# Nanobody design against Listeria Lin2345

The target is the Lin2345 protein from Listeria.

Target sequence: MSDYYLTKKRWQAISTNDRTADGTFFYGVKTTKIFCFPSCKSRLPKKENIVIFHSKEEATSHGFRPCKRCKSGGKSLPDTEWVGNIKAYIEENFAKPLTLQIIADDCHGSPYHLHRTFKRITDITPITYLDNIRIDYAKNQLQNTTLSIELIGKMSGFPNSSHFSTTFKRHTALSPNQFRKEQK

Starting nanobody, numbered sequentially rather than by an antibody scheme: QVQLVESGGGLVQAGGSLRLSCAASGLLLDAYTNGWFRQAPGKEREFVAAIIQGGMEVYADSVKGRFTISRDNSKNTQYLQMNSLKPEDTAVYYCAALGRRAAISVSRVDYWGQGTQVTVSS

All structures and binding changes described here are computed predictions, not laboratory measurements.

## CDR2 and the target loop around Phe94

The first step is p.Gly54Ala in the nanobody's CDR2, where glycine only grazes target Lys96. Predicted binding is essentially unchanged. The added methyl group rests against Lys96, but contact with such a flexible side chain is probably worth little. The starting design remains the reference, meaning the best design so far, on which each step is built.

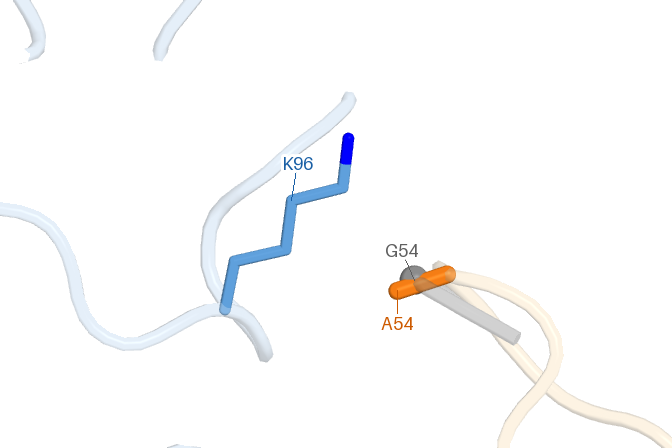
The p.Gly54Ala replacement beside target Lys96, with the old side chain gray, the new one orange and target residues blue. Throughout, dashed lines are the polar contacts of just the one model drawn; the text follows the consensus of the predictions, so the two can differ.

Next, p.Gln53Pro in CDR2 comes with p.Ser105Ala in CDR3. Gln53 hydrogen-bonds to the backbone of target Glu91 and Glu92 and lies against Glu92 and Phe94, while Ser105 brushes target Asn144 and Thr145. The pair is favored by the calculation and becomes the reference. Pro53 gives up the hydrogen bonds but stays on target Phe94, Ala105 still skims Asn144, and binder Arg101 gains contact with target Tyr137. Proline may stiffen the loop while offering the aromatic ring a nonpolar surface, though neither replacement is tested alone.

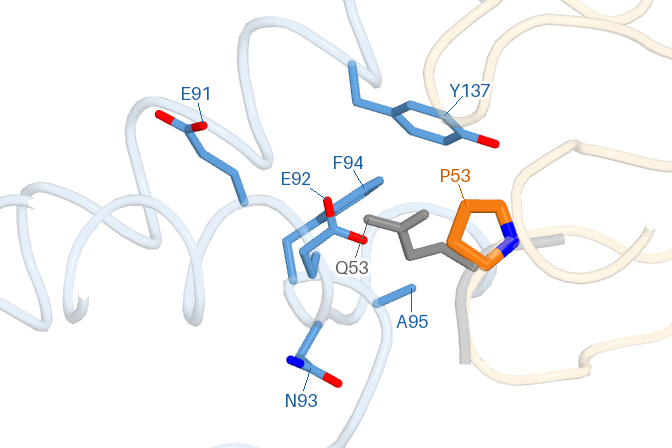
The p.Gln53Pro replacement near target Glu91, Glu92, Phe94 and Tyr137.

## CDR3 along the Asn140 helix, and neighboring CDR2

The following step combines p.Arg101Tyr and p.Ala103Tyr in CDR3. Arg101 lies on target Phe94 and Tyr137 and hydrogen-bonds through its backbone to Asn140. Ala103 sits against target Asn140 and Asn144, one helical turn apart. The result is a large predicted loss, and both are discarded. The nanobody can no longer be placed reliably, so there are no new contacts to read, but an aromatic ring may be too much for the space alanine occupies.

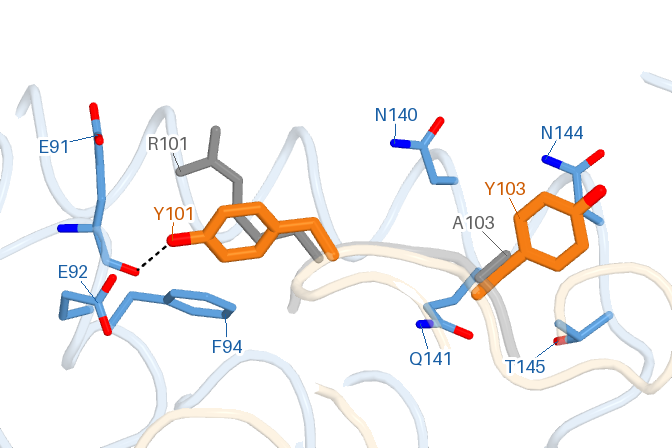
The p.Arg101Tyr and p.Ala103Tyr replacements with target Phe94, Asn140, Gln141 and Asn144.

In the reference, binder Ile52 touches target Met155, and binder Arg108 hydrogen-bonds to target Asn144. With p.Ile52Gly and p.Arg108Lys, expected affinity stays about level, so the reference stands. Gly52 has no lasting contact, Lys108 meets Asn144 without the hydrogen bond, and Pro53 picks up target Ala95 and Tyr137. Either the lost interactions matter little, or the extra packing by proline offsets them.

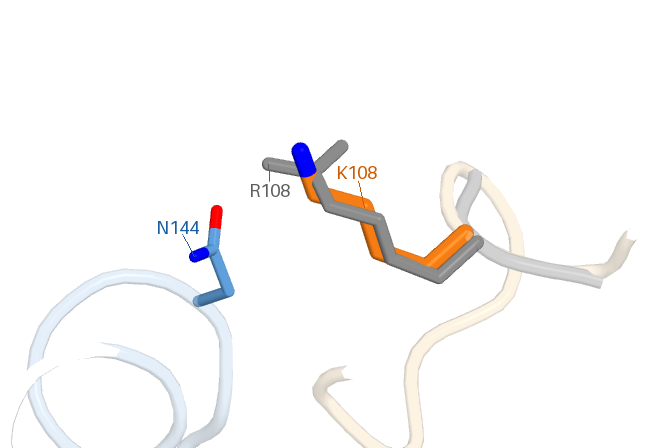
The p.Arg108Lys replacement next to target Asn144.

A single replacement, p.Ala103Ile, enlarges the side chain lying against target Asn140 and Asn144. It is strongly disfavored by the calculation and is dropped. No dependable binding arrangement emerges. Because the neighboring binder residues 101, 102 and 104 hydrogen-bond to this helix through their backbones, a branched side chain at 103 probably pushes the loop out of reach.

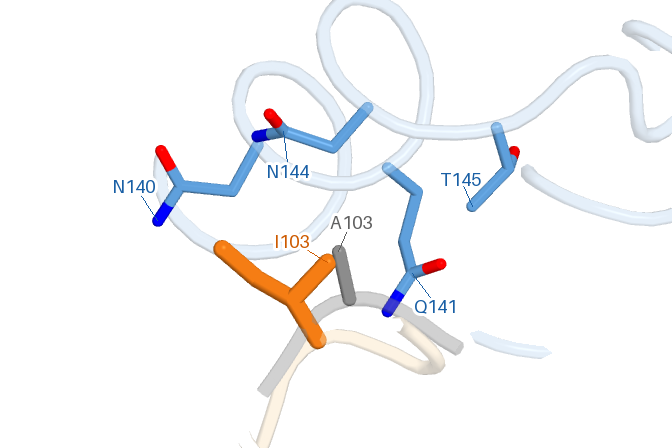
The p.Ala103Ile replacement among target Asn140, Gln141, Asn144 and Thr145.

Then come p.Pro53Arg and p.Ile104Trp. Pro53 rests on target Phe94, while Ile104 contacts target Met155 and makes a backbone hydrogen bond to Gln141. The modelled interface deteriorates sharply, and neither is kept. The complex is too uncertain to interpret in detail. Tryptophan may crowd Met155, or a charged, flexible arginine may be a poor substitute for proline's compact ring.

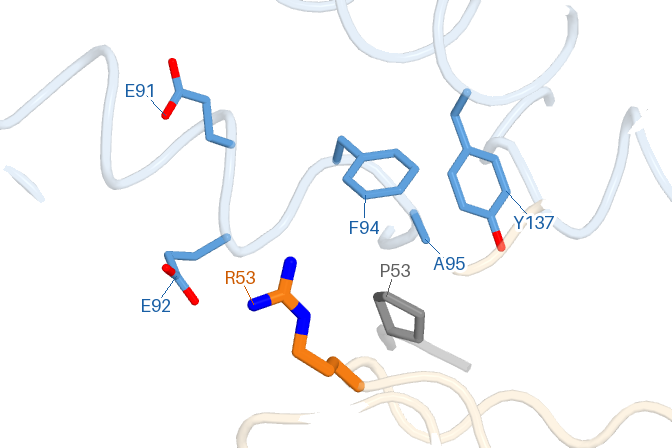
The p.Pro53Arg replacement, overlaid on the earlier design's pose, near target Glu92, Phe94 and Tyr137.

The next pair is p.Ile104Val and p.Ala105Arg, shortening the side chain on target Met155 and lengthening one that hardly reaches target Asn144. This is expected to reduce affinity greatly, so the reference holds. The variant has no trustworthy placement. Valine could leave a gap at Met155 and arginine could collide with the helix, but the two effects cannot be separated.

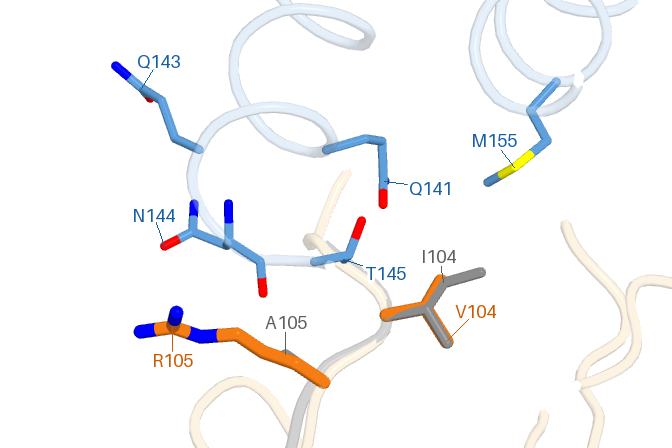
The p.Ile104Val and p.Ala105Arg replacements, overlaid on the earlier design's pose, with target Gln141, Asn144, Thr145 and Met155.

Another step joins p.Gly54Glu, at the glancing contact with target Lys96, to p.Ala102Ile, where the binder backbone hydrogen-bonds to target Gln141. The predicted loss is large, and the pair is set aside. Although glutamate might in principle pair with the lysine, no convincing complex appears. A beta-branched residue at 102 may distort the hydrogen-bonded stretch, though the glutamate could also contribute.

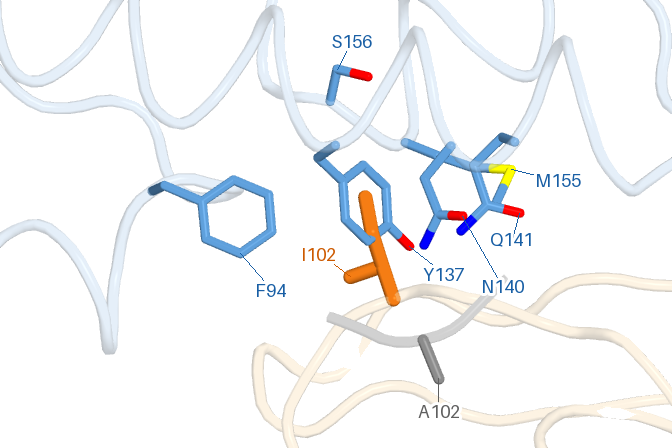
The p.Ala102Ile replacement, overlaid on the earlier design's pose, near target Tyr137, Asn140, Gln141 and Met155.

## The edges near target Lys96 and Asn144

On its own, p.Gly54Arg puts a long, positive side chain where glycine just reaches target Lys96. It is disfavored by the calculation and is not retained. Arg54 does lie against Lys96, but this brings like charges together. Since alanine is tolerated here, charge or bulk is a likelier cause than a strict need for glycine.

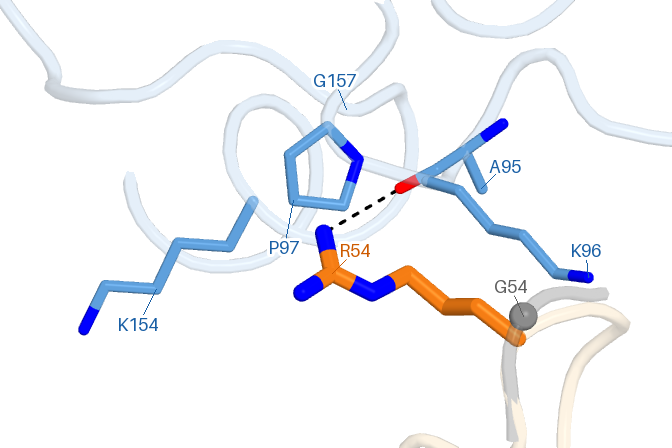
The p.Gly54Arg replacement with target Ala95, Lys96, Pro97 and Lys154.

In CDR3, p.Arg108Gln exchanges the arginine that hydrogen-bonds to target Asn144 for a shorter, neutral amide. This brings a predicted gain, and the variant becomes the reference. Gln108 bonds to target Asn140 instead, while binder Arg101 loses its contact with target Tyr137. Glutamine can both donate and accept hydrogen bonds, which plausibly makes it a good partner for asparagine.

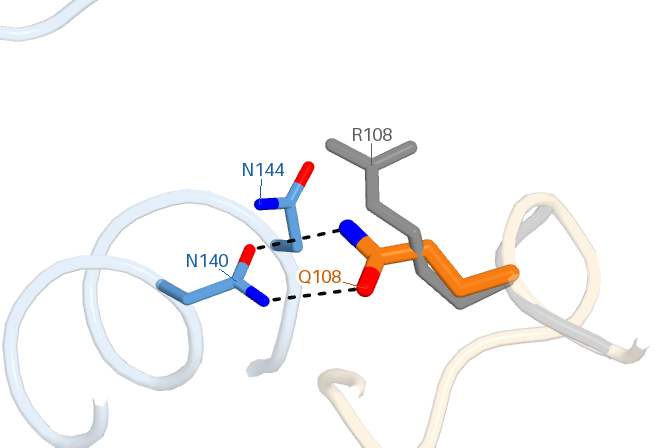
The p.Arg108Gln replacement, with the old binder overlaid on the new pose, beside target Asn140 and Asn144.

## The CDR3 backbone and target Gln141

The next step pairs p.Val58Ala with p.Ala103Leu. Val58, in CDR2, touches target Met155, and Ala103 now nestles against target Asn140, Gln141 and Asn144. The calculation strongly disfavors the pair, which is dropped. The binding geometry becomes uncertain, as in the other variants that enlarge residue 103. Crowding there seems likely, although trimming Val58 may add to the cost.

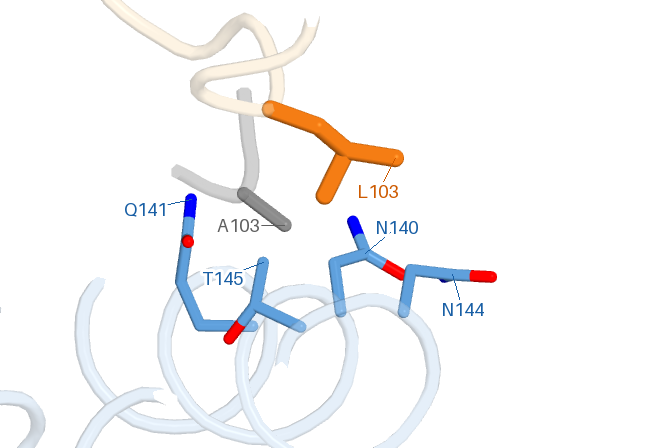
The p.Ala103Leu replacement facing target Asn140, Gln141, Asn144 and Thr145.

With p.Ala102Leu alone, the change falls on a residue whose contact is a backbone hydrogen bond to target Gln141. It is expected to reduce affinity, so alanine stays. Leu102 preserves the bond, but binder Ala103 loses touch with target Asn144. The larger side chain apparently shifts the loop without adding useful packing of its own.

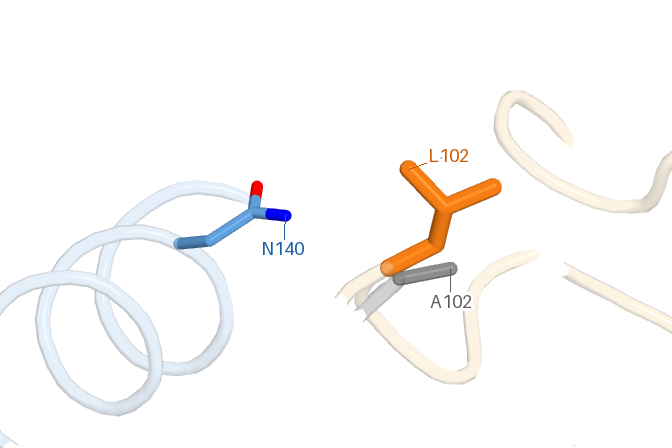
The p.Ala102Leu replacement near target Asn140.

Now p.Arg101Pro is combined with p.Gln108Leu. Arg101 lies on target Phe94 and Ile133, and both its backbone and Gln108 hydrogen-bond to target Asn140. The modelled interface deteriorates severely, and the reference is retained. Pro101 keeps the backbone bond but touches target Tyr137 instead, while Leu108 trades its hydrogen bond for contact with target Asn144. Binder Ala102 also loses its bond to Gln141, and Ala103 leaves Asn144. This suggests that CDR3 is partly unseated, with either replacement a possible cause.

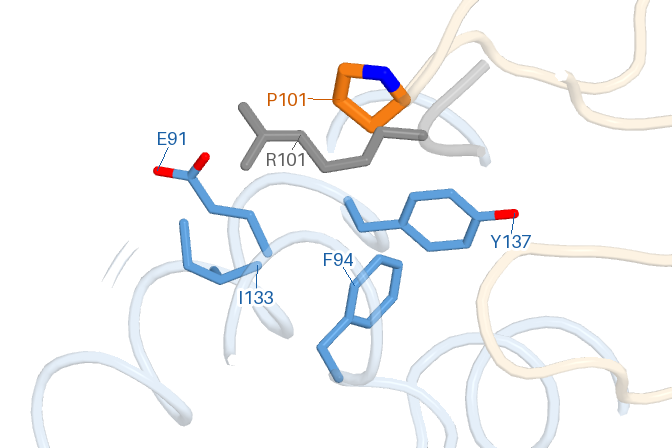
The p.Arg101Pro replacement with target Glu91, Phe94, Ile133 and Tyr137.

## The nonpolar surfaces at target Met155 and Phe94

Both p.Ile52Val and p.Ile104Leu alter side chains that touch target Met155, and Ile104 also has its backbone bond to target Gln141. The modelled interface improves, and both are carried into the new reference. Val52 and Leu104 keep the same partners, so the contacts do not explain the gain. A better fit around the methionine is plausible, but neither replacement can be credited alone.

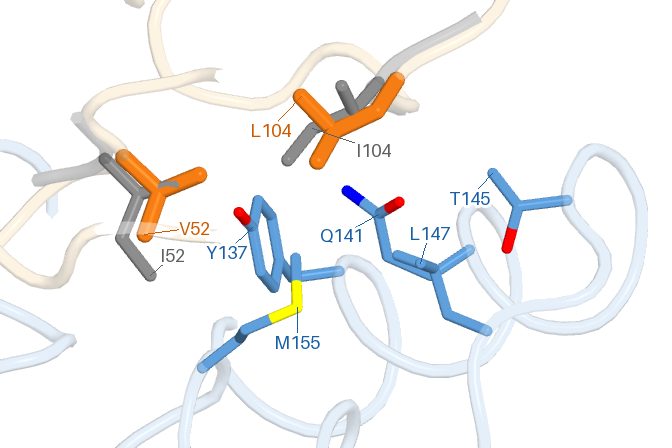
The p.Ile104Leu and p.Ile52Val replacements around target Tyr137, Gln141, Leu147 and Met155.

Aromatic rings enter with p.Arg101Trp and p.Leu104Tyr. Here Arg101 spans target Phe94, Ile133 and Tyr137, and Leu104 sits on target Met155. A large predicted loss follows, and neither is adopted. Both backbone hydrogen bonds survive, Trp101 meets target Glu91, Phe94 and Ile133, and Tyr104 still reaches Met155. However, binder Val52 comes off Met155 and Pro53 comes off Phe94, as though the added bulk in CDR3 props CDR2 away from the target.

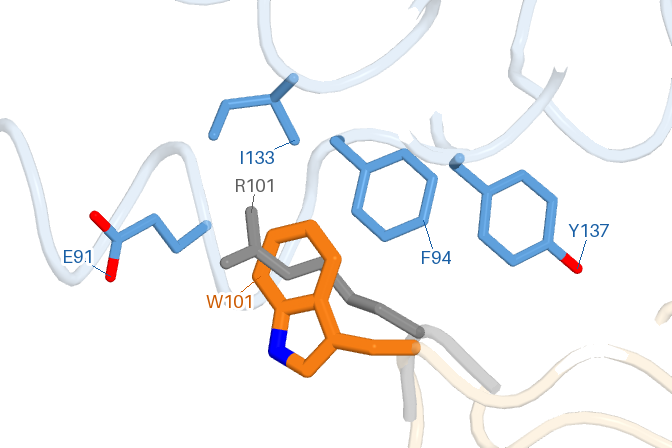
The p.Arg101Trp replacement among target Glu91, Phe94, Ile133 and Tyr137.

In CDR2, p.Pro53Phe places an aromatic ring where proline contacts target Phe94. The change is disfavored by the calculation, and proline is kept. Phe53 does not stack on Phe94 and only skims target Glu92 and Ala95. Framework residue Phe47 gains contact with target Leu147, but binder Val52 leaves target Met155, and binder Arg100 loses both its packing and its hydrogen bond with target Glu92. The nanobody probably tilts to accommodate the larger ring.

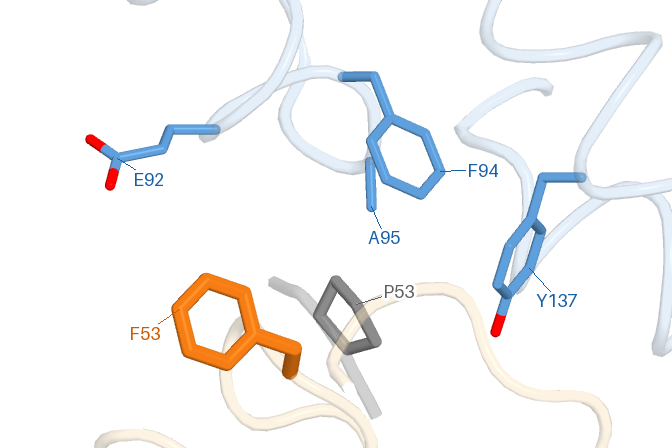
The p.Pro53Phe replacement near target Glu92, Phe94, Ala95 and Tyr137.

## The whole interface

The best design carries p.Ile52Val, p.Gln53Pro, p.Ile104Leu, p.Ser105Ala and p.Arg108Gln. It shows a large predicted gain over the start, and its interface is modelled with confidence.

Final sequence: QVQLVESGGGLVQAGGSLRLSCAASGLLLDAYTNGWFRQAPGKEREFVAAIVPGGMEVYADSVKGRFTISRDNSKNTQYLQMNSLKPEDTAVYYCAALGRRAALAVSQVDYWGQGTQVTVSS

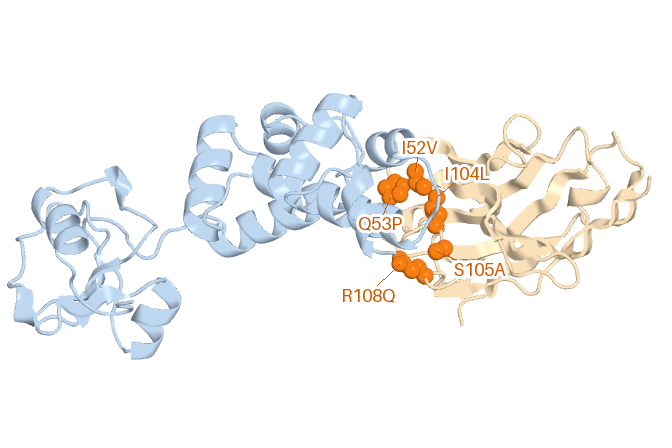
The final complex, with the target pale blue, the binder pale orange and side chains that differ from the start as orange spheres.

The predictions favor a CDR3 lying close along the target helix, with backbone hydrogen bonds from binder residue 101 to target Asn140 and from residues 102 and 104 to target Gln141. Alanine is preferred at 102 and especially 103, and glutamine at 108 supplies a neutral partner for Asn140. Each of these preferences is supported by a single replacement. Alanine also fits at 105, though its own contribution is unknown.

Around target Met155, the favored binder offers medium-sized nonpolar side chains: Val52, Met56, Val58 and Leu104. At target Phe94 it offers a compact Pro53 and the long Arg101, which also covers target Ile133 and Tyr137, while binder Arg100 holds target Glu92. Met56 and Arg100 are never varied, so their importance is inferred only from contacts.

The calculations argue against bulk at binder positions 102 and 103, phenylalanine at 53 and arginine at 54. Aromatic residues at 101 or 104 also accompany large predicted losses, although only in paired replacements. Overall, they favor modest adjustments of shape that let CDR2 and CDR3 stay seated together.